Reading a binder interface one substitution at a time

The surface this binder covers is mostly the face of a β-sheet, where greasy side chains sit among charged ones, with a short helix and several loops along its edges. It belongs to a DUF3108 domain-containing protein from Actinomycetes, and the sequence shown may be only one domain of it. The binder is a small helical protein of 83 residues. Every structure and every outcome below is computed, a reasonable guess from a prediction model and not a laboratory result.

Target sequence: MADGTGDPHVLAPGTAPTPFTAAQIRDGARAGKEIRVRVEAAGETPYFRVNRYLECDEAGAVLERFHLALDGSPIGDPELDPVAWLDLQGHASFPVDATTIEPERIETPLGELDCLRYTVREGATENVFWFATDLPGMPVRFVTRIDGEVALTVSMVANVNP
Starting binder sequence: SMEEKVEELAEEALEVYEAGEPDAPRELRKILFDAMASMPSKDYIRLLDKLHLADKEFPGNDEKIFEKLEELFEEILEEHRRR

Predicted complex (target, then binder):
């Protein structure tokens, strides 16, 4: 919900504008949409996380989330996650005092993309999210640093919207 | 709901602690990394920082580390209930 300023990107007082509104996320998704990210945690075997949109309507979506080893074999069982579009927008709603937003064009497995880079600092952690302006939804790259050391890198490798 | 997802994460964290995993802070961190896409990023960021701080403050003391993480889980859940 807007904070009374009329800006649909600002969900509450004291929060930075989100990269996408709920409407933008909804309009950029339909049933059959599939996003695959490569997850690399320091010291761990990399794997793929897949988000698949099973159902989409005006209120939200039902997501299927599952993991694959890099050779494509399944890890664990799929989980179903009903979500509201506004909740998805809210996932990127951060305190303005902790957040820096800058444009940046980056090279990714999906090609060269124009992004908004959100840098969010909390204590010893720094989380950097790159949201591609032409791909509403999940960031195309996400890096967590703890005490200056990279602990997690997440990179989008597929974004298919039928 | 977001409250339900935080509750599920708290339960998963408790299971790691009760199982006596040899490197519980590492396993807890993996749980947070896996939950990142399923919860508000601000909650994920806070939990990750708390785990790191507790691990530094109480190295090798899995009970204290989990206790500190549990305190933040409860705080986050209360915040969601007020919304």
């Amino acid at each position: 919900m807007a904070d009374g300023t009329g800006d649909p990107h600002v969900l509450a007082p004291g929060t930075a504008p989100t990269p996408f509104t709920a409407a933008q996320i909804r309009d950029g998704a339909r049933a059959g949409k599939e996003i695959r990210v490569r997850v690399e945690a320091a010291g761990e075997t990399p794997y793929f996380r897949v988000n698949r949109y099973l159902e989409c309507d005006e209120a939200g979506a039902v997501l299927e989330r599952f993991h694959l080893a890099l050779d494509g074999s399944p890890i664990g069982d799929p989980e179903l996650d009903p979500v509201a579009w506004l909740d998805l927008q809210g996932h990127a709603s951060f305190p303005v005092d902790a957040t820096t937003i800058e444009p940046e064009r980056i090279e990714t497995p999906l090609g060269e993309l124009d992004c908004l880079r959100y840098t969010v600092r909390e204590g010893a952690t720094e989380n950097v999210f790159w949201f591609a302006t032409d791909l509403p939804g999940m960031p195309v790259r996400f890096v967590t640093r703890i005490d200056g050391e990279v602990a997690l890198t997440v990179s989008m490798v597929a974004n298919v919207n039928p | 709901s977001m409250e339900e997802k935080v509750e599920e994460l708290a339960e998963e964290a408790l299971e790691v602690y009760e199982a006596g995993e040899p490197d519980a802070p590492r396993e807890l961190r993996k749980i947070l990394f896996d939950a990142m896409a399923s919860m508000p990023s601000k909650d994920y960021i806070r939990l990750l920082d708390k785990l790191h701080l507790a691990d530094k403050e109480f190295p090798g003391n899995d009970e204290k580390i989990f206790e500190k993480l549990e305190e933040l889980f409860e705080e986050i859940l209360e915040e969601h209930r007020r919304r």

Three binder helices matter here. Helix 1 reaches the target's D81 through K5. Helix 2 lays F33 on the target's A41, A151 and L152, and M36 on F142, L152 and V154. Helix 3 carries I45, L48, D49 and H52 across the sheet. A loop holding M39 and P40 joins helices 2 and 3 near the target's H91. Each candidate below is compared with the running best, which at first is the starting design.

In the starting design, binder I45 on helix 3 packs against the target's F94, V120, E122, N127 and F129. I'm planning to introduce I45V; what happens to binding? It is predicted to decrease, so the starting design stays in place. V45 keeps only E122 and N127, although binder S38 gains a contact with the target's R65. The likely reason is size: valine is smaller than isoleucine and fills less of this largely hydrophobic patch.

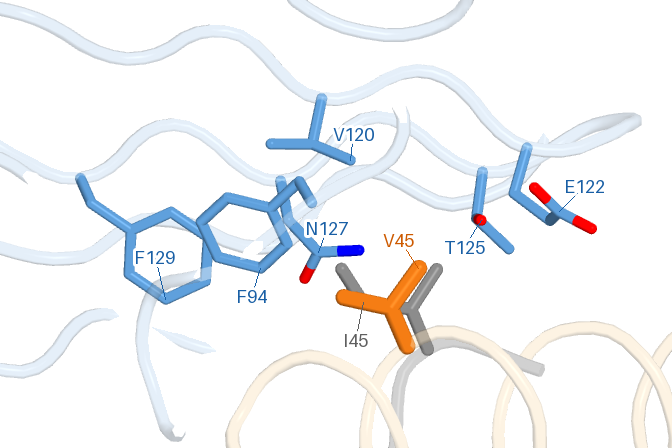
Close-up of I45V, with the old side chain gray, the new one orange and target residues F94, V120, E122, T125, N127 and F129 blue. Only one of the repeated predictions is pictured each time, with dashes for its possible hydrogen bonds; only those that persist from model to model count as bonds in the text.

Binder M39 sits in the loop between helices 2 and 3, only grazing the target's H91. Is M39I likely to gain or lose affinity for the target? The prediction is a gain, and M39I becomes the running best. Yet I39 also just grazes H91, and the backbone hydrogen bond from binder D34 to the target's R49 disappears. The contacts don't explain this improvement.

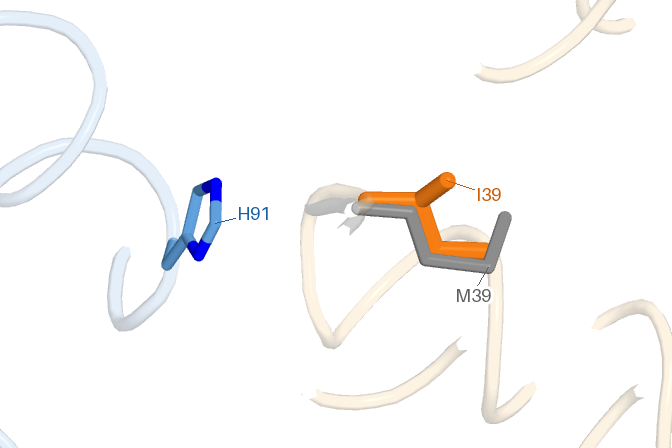
Close-up of M39I beside target residue H91.

Binder D49, on helix 3, packs on the target's E122, G123 and T125 and hydrogen-bonds to the backbone of A124, though its negative charge lies close to that of E122. Does D49V improve binding to the target? No, the model expects it to be far worse, and the running best is kept. V49 touches only T125, and contacts made by binder A37 and S41 are lost too. Valine probably covers too little of this stretch, and removing the like charge doesn't make up for it.

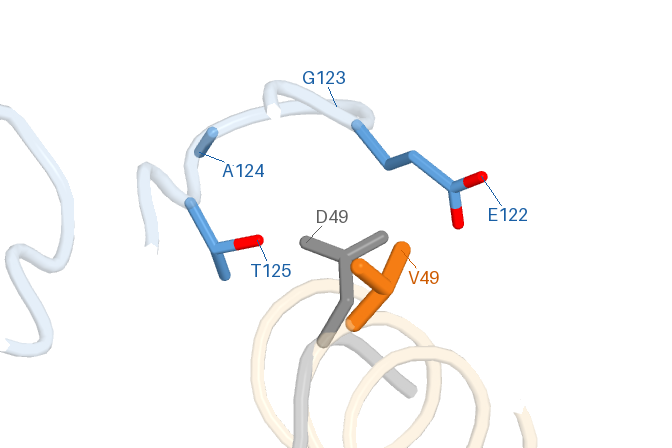
Close-up of D49V with target residues E122, G123, A124 and T125.

One turn away from I45, binder L48 packs on the target's I146. Assume L48Y were introduced. Is binding predicted to drop? Yes, and by a large margin, so the substitution is not kept. Y48 still packs on I146 and adds T144, while binder D49 gains a hydrogen bond to the backbone of T125. In exchange, F33 loses A151, Y44 loses its hydrogen bond to T144, and H52 no longer packs on D147. Tyrosine's extra bulk likely disturbs these neighbors.

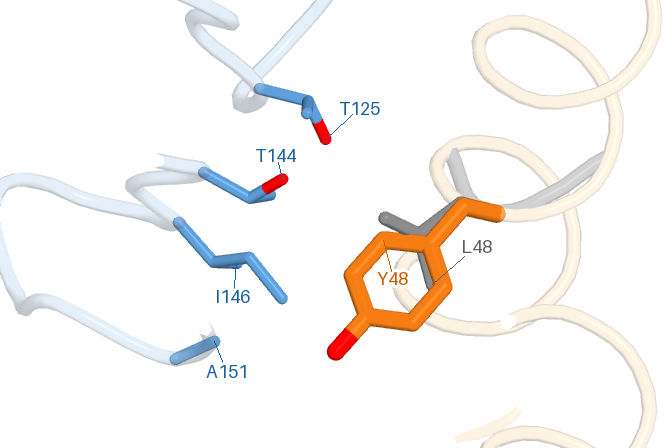
Close-up of L48Y with target residues T125, T144, I146 and A151.

The same position can be tested in the other direction, with L48 again starting from its contact with the target's I146. I'm deciding whether to order the L48A variant; does it bind better or worse than the running best? Much worse, according to the prediction, and the running best is unchanged. A48 loses I146 and only brushes T125. Binder D34 regains its backbone hydrogen bond to R49, but S41 stops packing on F129. Alanine is probably too small to supply the hydrophobic contact that leucine makes.

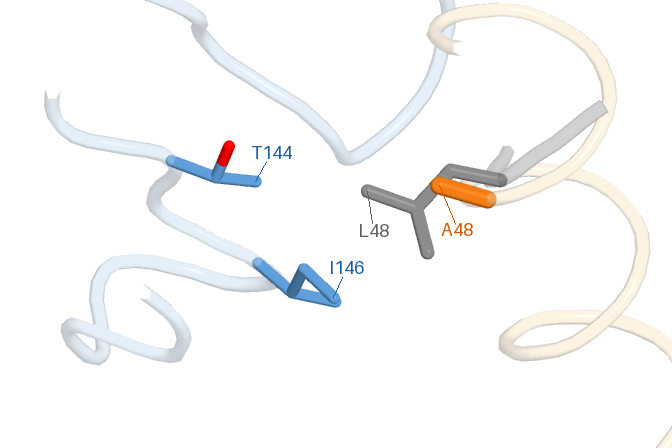
Close-up of L48A with target residues T144 and I146.

Binder L14 lies on helix 1 and has no steady contact with the target. Should L14F be avoided? Not necessarily; it is predicted to be neutral, and the running best keeps its leucine. F14 doesn't reach the target either, which probably explains why the larger aromatic ring makes so little difference.

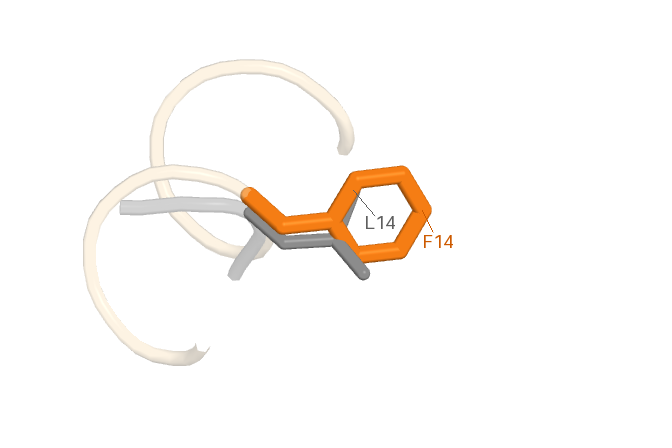
Close-up of L14F, where no target residue is close enough to be drawn.

Binder A37, near the end of helix 2, makes a backbone hydrogen bond to the target's R65. Suppose A37V is introduced; what happens to binding? It is expected to decrease, and alanine is retained. V37 packs on R49, but its backbone now hydrogen-bonds to H91 instead of R65, and binder F33 loses a backbone hydrogen bond to R49. The added bulk may be hard to fit where the helix lies close to the sheet.

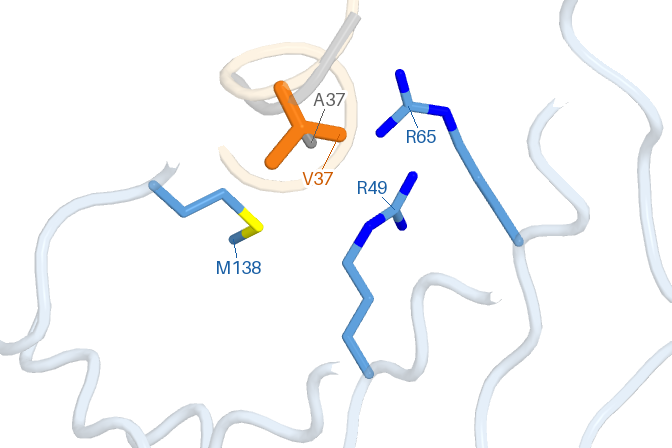
Close-up of A37V with target residues R49, R65 and M138.

Next to it in the loop, binder P40 makes only slight contact with the target's H91. Would P40S be likely to gain or lose affinity? Likely to lose it, by the model's estimate, so proline stays. S40 brushes G90 as well as H91, and A37 gains packing on R49. Farther off, D49 loses G123 and H52 loses its packing on D147. So little changes at the loop itself that the contacts give no clear reason.

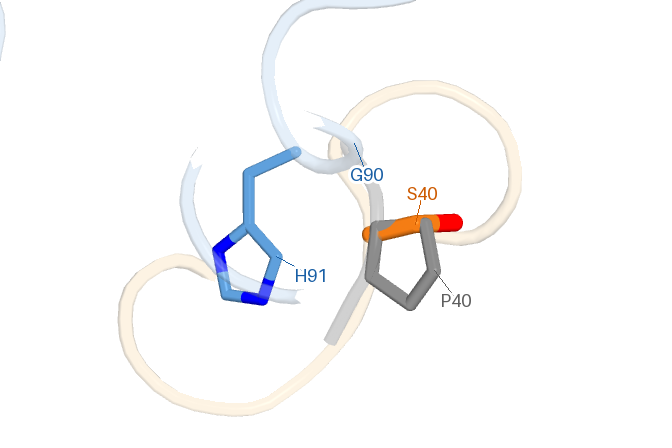
Close-up of P40S with target residues G90 and H91.

At the start of helix 3, binder K42 barely meets the target's S93 and F94. Does K42Y improve binding? Yes, it is predicted to, and K42Y joins M39I in the running best. Y42 packs on F94, P95 and V120 and hydrogen-bonds to E122. Nearby, R46 now packs on E122, and D49 gains a hydrogen bond to the backbone of T125. An aromatic side chain with a polar hydroxyl plausibly suits a patch that is greasy but has an acid beside it.

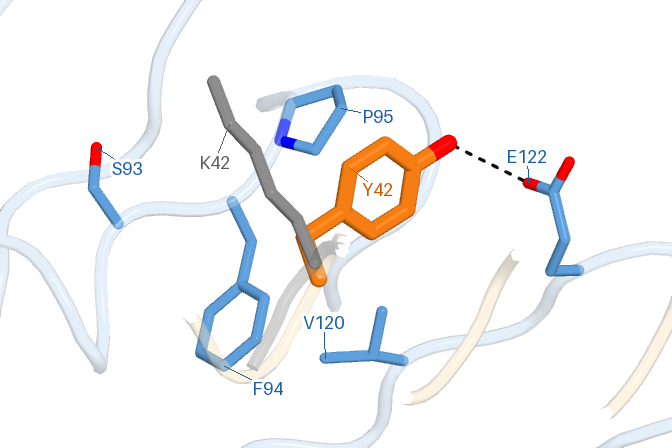
Close-up of K42Y with target residues S93, F94, P95, V120 and E122.

Back in the loop, I39 still does little more than graze the target's H91. If I39S were introduced, would binding be predicted to drop? No, it is predicted to rise, and serine is carried forward alongside Y42. S39 packs on H91 and hydrogen-bonds to it. D34 gains packing on R49 and a hydrogen bond to H67, while M2, A37 and S41 each lose a contact, and K5 now has its positive charge close to that of R65. A small polar side chain probably suits the polar histidine better than a greasy one.

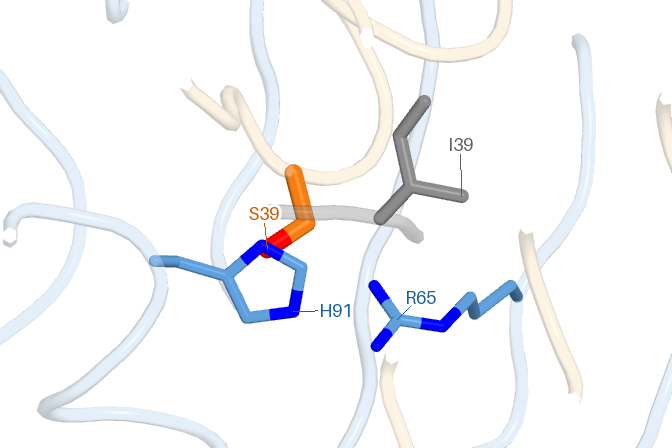
Close-up of I39S, with the old binder laid onto the new pose, and target residues R65 and H91.

Binder D34, on helix 2, now hydrogen-bonds to the target's Y47 and H67, packs on R49 and H67, and forms a salt bridge with R49. Does the D34L variant bind better or worse than the running best? Neither; it is predicted to be about the same, and aspartate stays. L34 packs on Y47 and R49 but gives up the polar contacts, and S38 loses its contacts with R49 and R65. The like-charge approach of K5 to R65 also goes. Hydrophobic packing may offset what is lost.

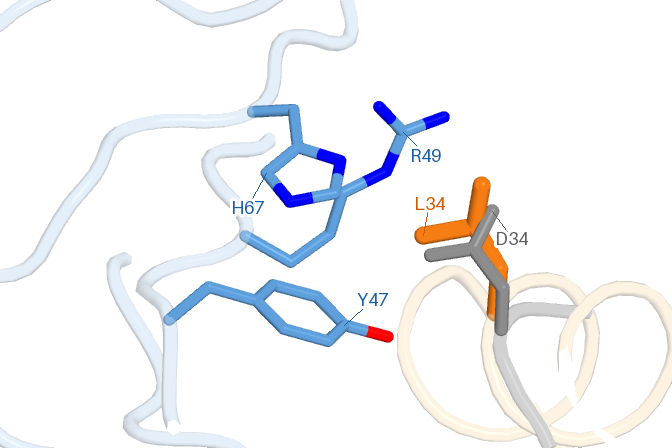
Close-up of D34L with target residues Y47, R49 and H67.

Binder D49 still packs on the target's E122, G123 and T125, and now hydrogen-bonds to the backbones of both A124 and T125. Should D49L be avoided? There's no strong reason to, since binding is predicted to hold level, though the running best keeps D49. L49 packs on all four of these target residues. Y42 and I45 lose contact with V120, I45 also loses E122, and M2 gains H91. Leucine is larger than the valine tried here earlier, and its broader coverage may replace the lost hydrogen bonds.

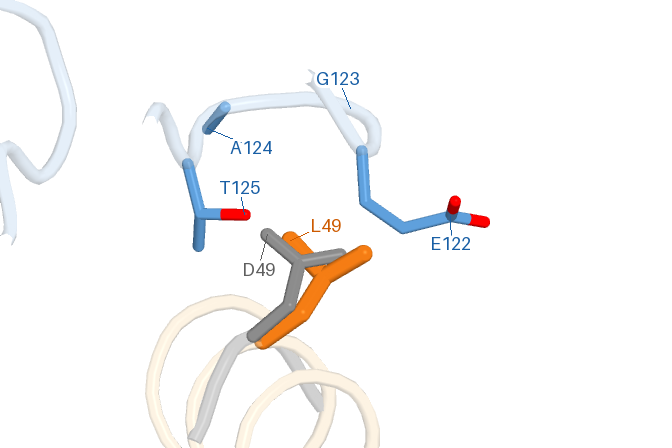
Close-up of D49L with target residues E122, G123, A124 and T125.

With S39 packing on the target's H91 and hydrogen-bonded to it, consider S39N. What happens to binding? It is predicted to stay put, and serine remains. N39 still packs on H91, with the hydrogen bond now coming from its backbone. Both side chains are polar and fairly small, which may be why they appear interchangeable.

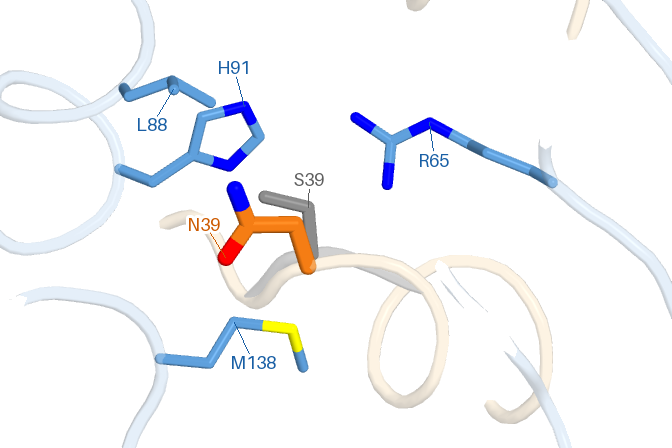
Close-up of S39N with target residues R65, L88, H91 and M138.

Binder R26, at the start of helix 2, forms a salt bridge with the target's E44. Is R26T likely to gain or lose affinity? Likely neither, by prediction, and arginine is kept. T26 has no steady contact with the target, so this salt bridge seems to contribute little. Binder K30 also sits near E44, which may soften the loss.

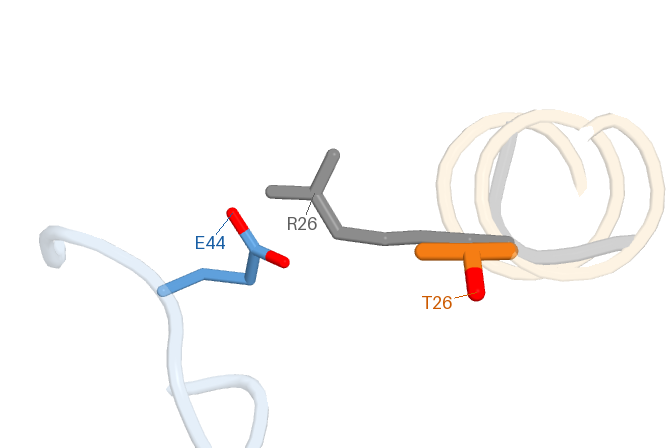
Close-up of R26T with target residue E44.

Farther along helix 3, binder K56 pairs with the target's D147 in another salt bridge. Does K56N improve binding? No, it's expected to be roughly neutral, and lysine stays. N56 barely reaches D147. Asparagine has no charge to keep the salt bridge, but that loss appears to matter little here.

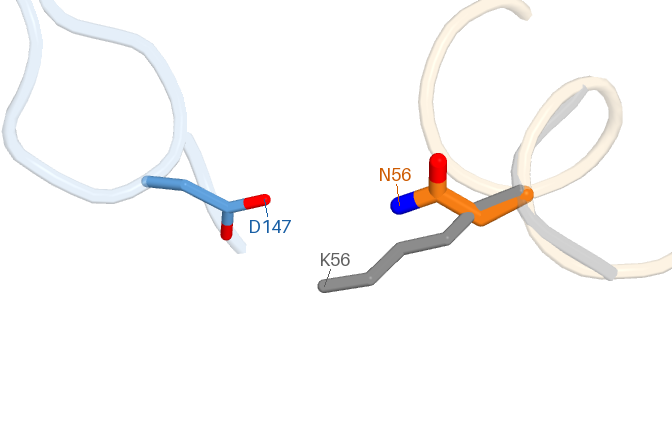
Close-up of K56N with target residue D147.

Binder L53, also on helix 3, only skims the target's A124. Assume L53F were introduced; would binding drop? No, it is predicted to stay level, and the running best is unchanged. F53 packs on G123 and A124, but Y42 loses V120 and D49 loses its hydrogen bond to the backbone of T125. The larger ring's gains may simply be balanced by those losses.

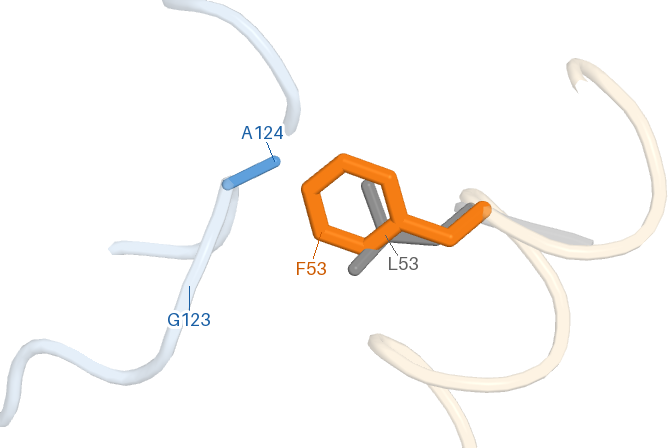
Close-up of L53F with target residues G123 and A124.

Binder F33, in the middle of helix 2, packs on the target's A41, A151 and L152. Would the F33L variant bind better or worse than the running best? About the same, the model suggests, so phenylalanine stays. L33 keeps A151 and L152 but loses A41, and D34 no longer packs on R49. Leucine is also hydrophobic, which probably preserves most of what this position offers.

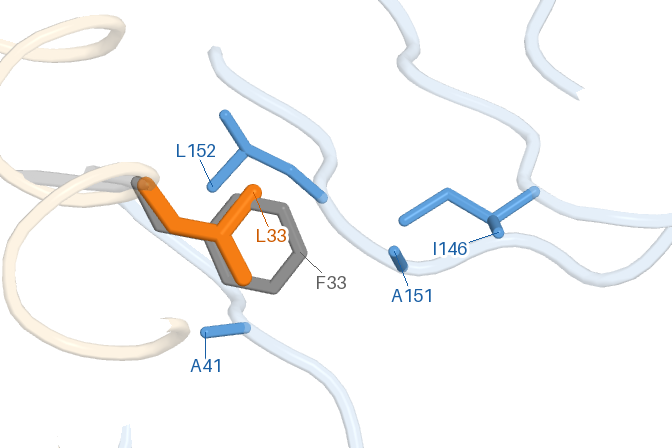
Close-up of F33L with target residues A41, I146, A151 and L152.

The overall best is therefore the starting design with S39 and Y42, and it is predicted to bind far better than the start.

Final binder sequence: SMEEKVEELAEEALEVYEAGEPDAPRELRKILFDAMASSPSYDYIRLLDKLHLADKEFPGNDEKIFEKLEELFEEILEEHRRR

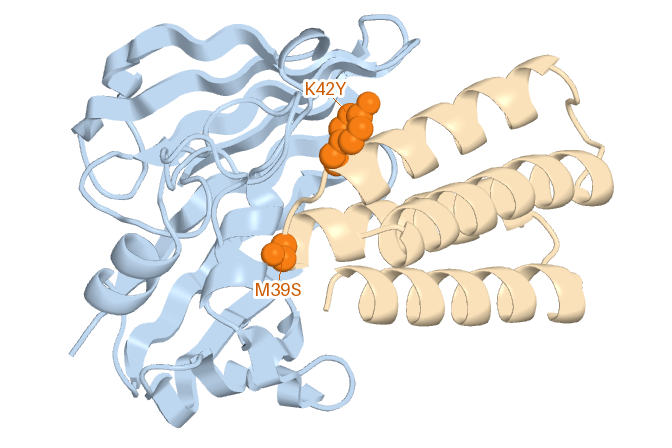
The whole final complex, with the target pale blue, the binder pale orange and the side chains that differ from the start shown as orange spheres.

What does this target want from a binder? The predictions favor a well-fitted hydrophobic core on helix 3. Isoleucine at 45 suits the patch around the target's F94, V120 and F129, and shortening it to valine costs predicted affinity. Leucine at 48 suits I146; alanine and tyrosine are both predicted to be far worse, so both lost contact and excess bulk are to be avoided there. At 42, an aromatic residue with a hydroxyl is favored over lysine, beside F94, P95, V120 and E122.

Near H91, position 39 favors a small polar side chain: serine is predicted to beat isoleucine, and asparagine matches serine. Isoleucine's own gain over methionine remains unexplained. Proline is favored over serine at 40, and alanine over the bulkier valine at 37.

Position 49 seems to need coverage of E122 through T125 more than a particular charge. Aspartate and leucine are predicted to be equivalent and valine far worse, though valine was tried before S39 and Y42 were in place. Other positions look forgiving: 33 accepts phenylalanine or leucine, 34 accepts aspartate or leucine, and the salt bridges from 26 and 56 can each be lost at little predicted cost. Improving this binder further probably depends more on fitting the hydrophobic patches and the polar spot at H91 than on adding charges at the rim.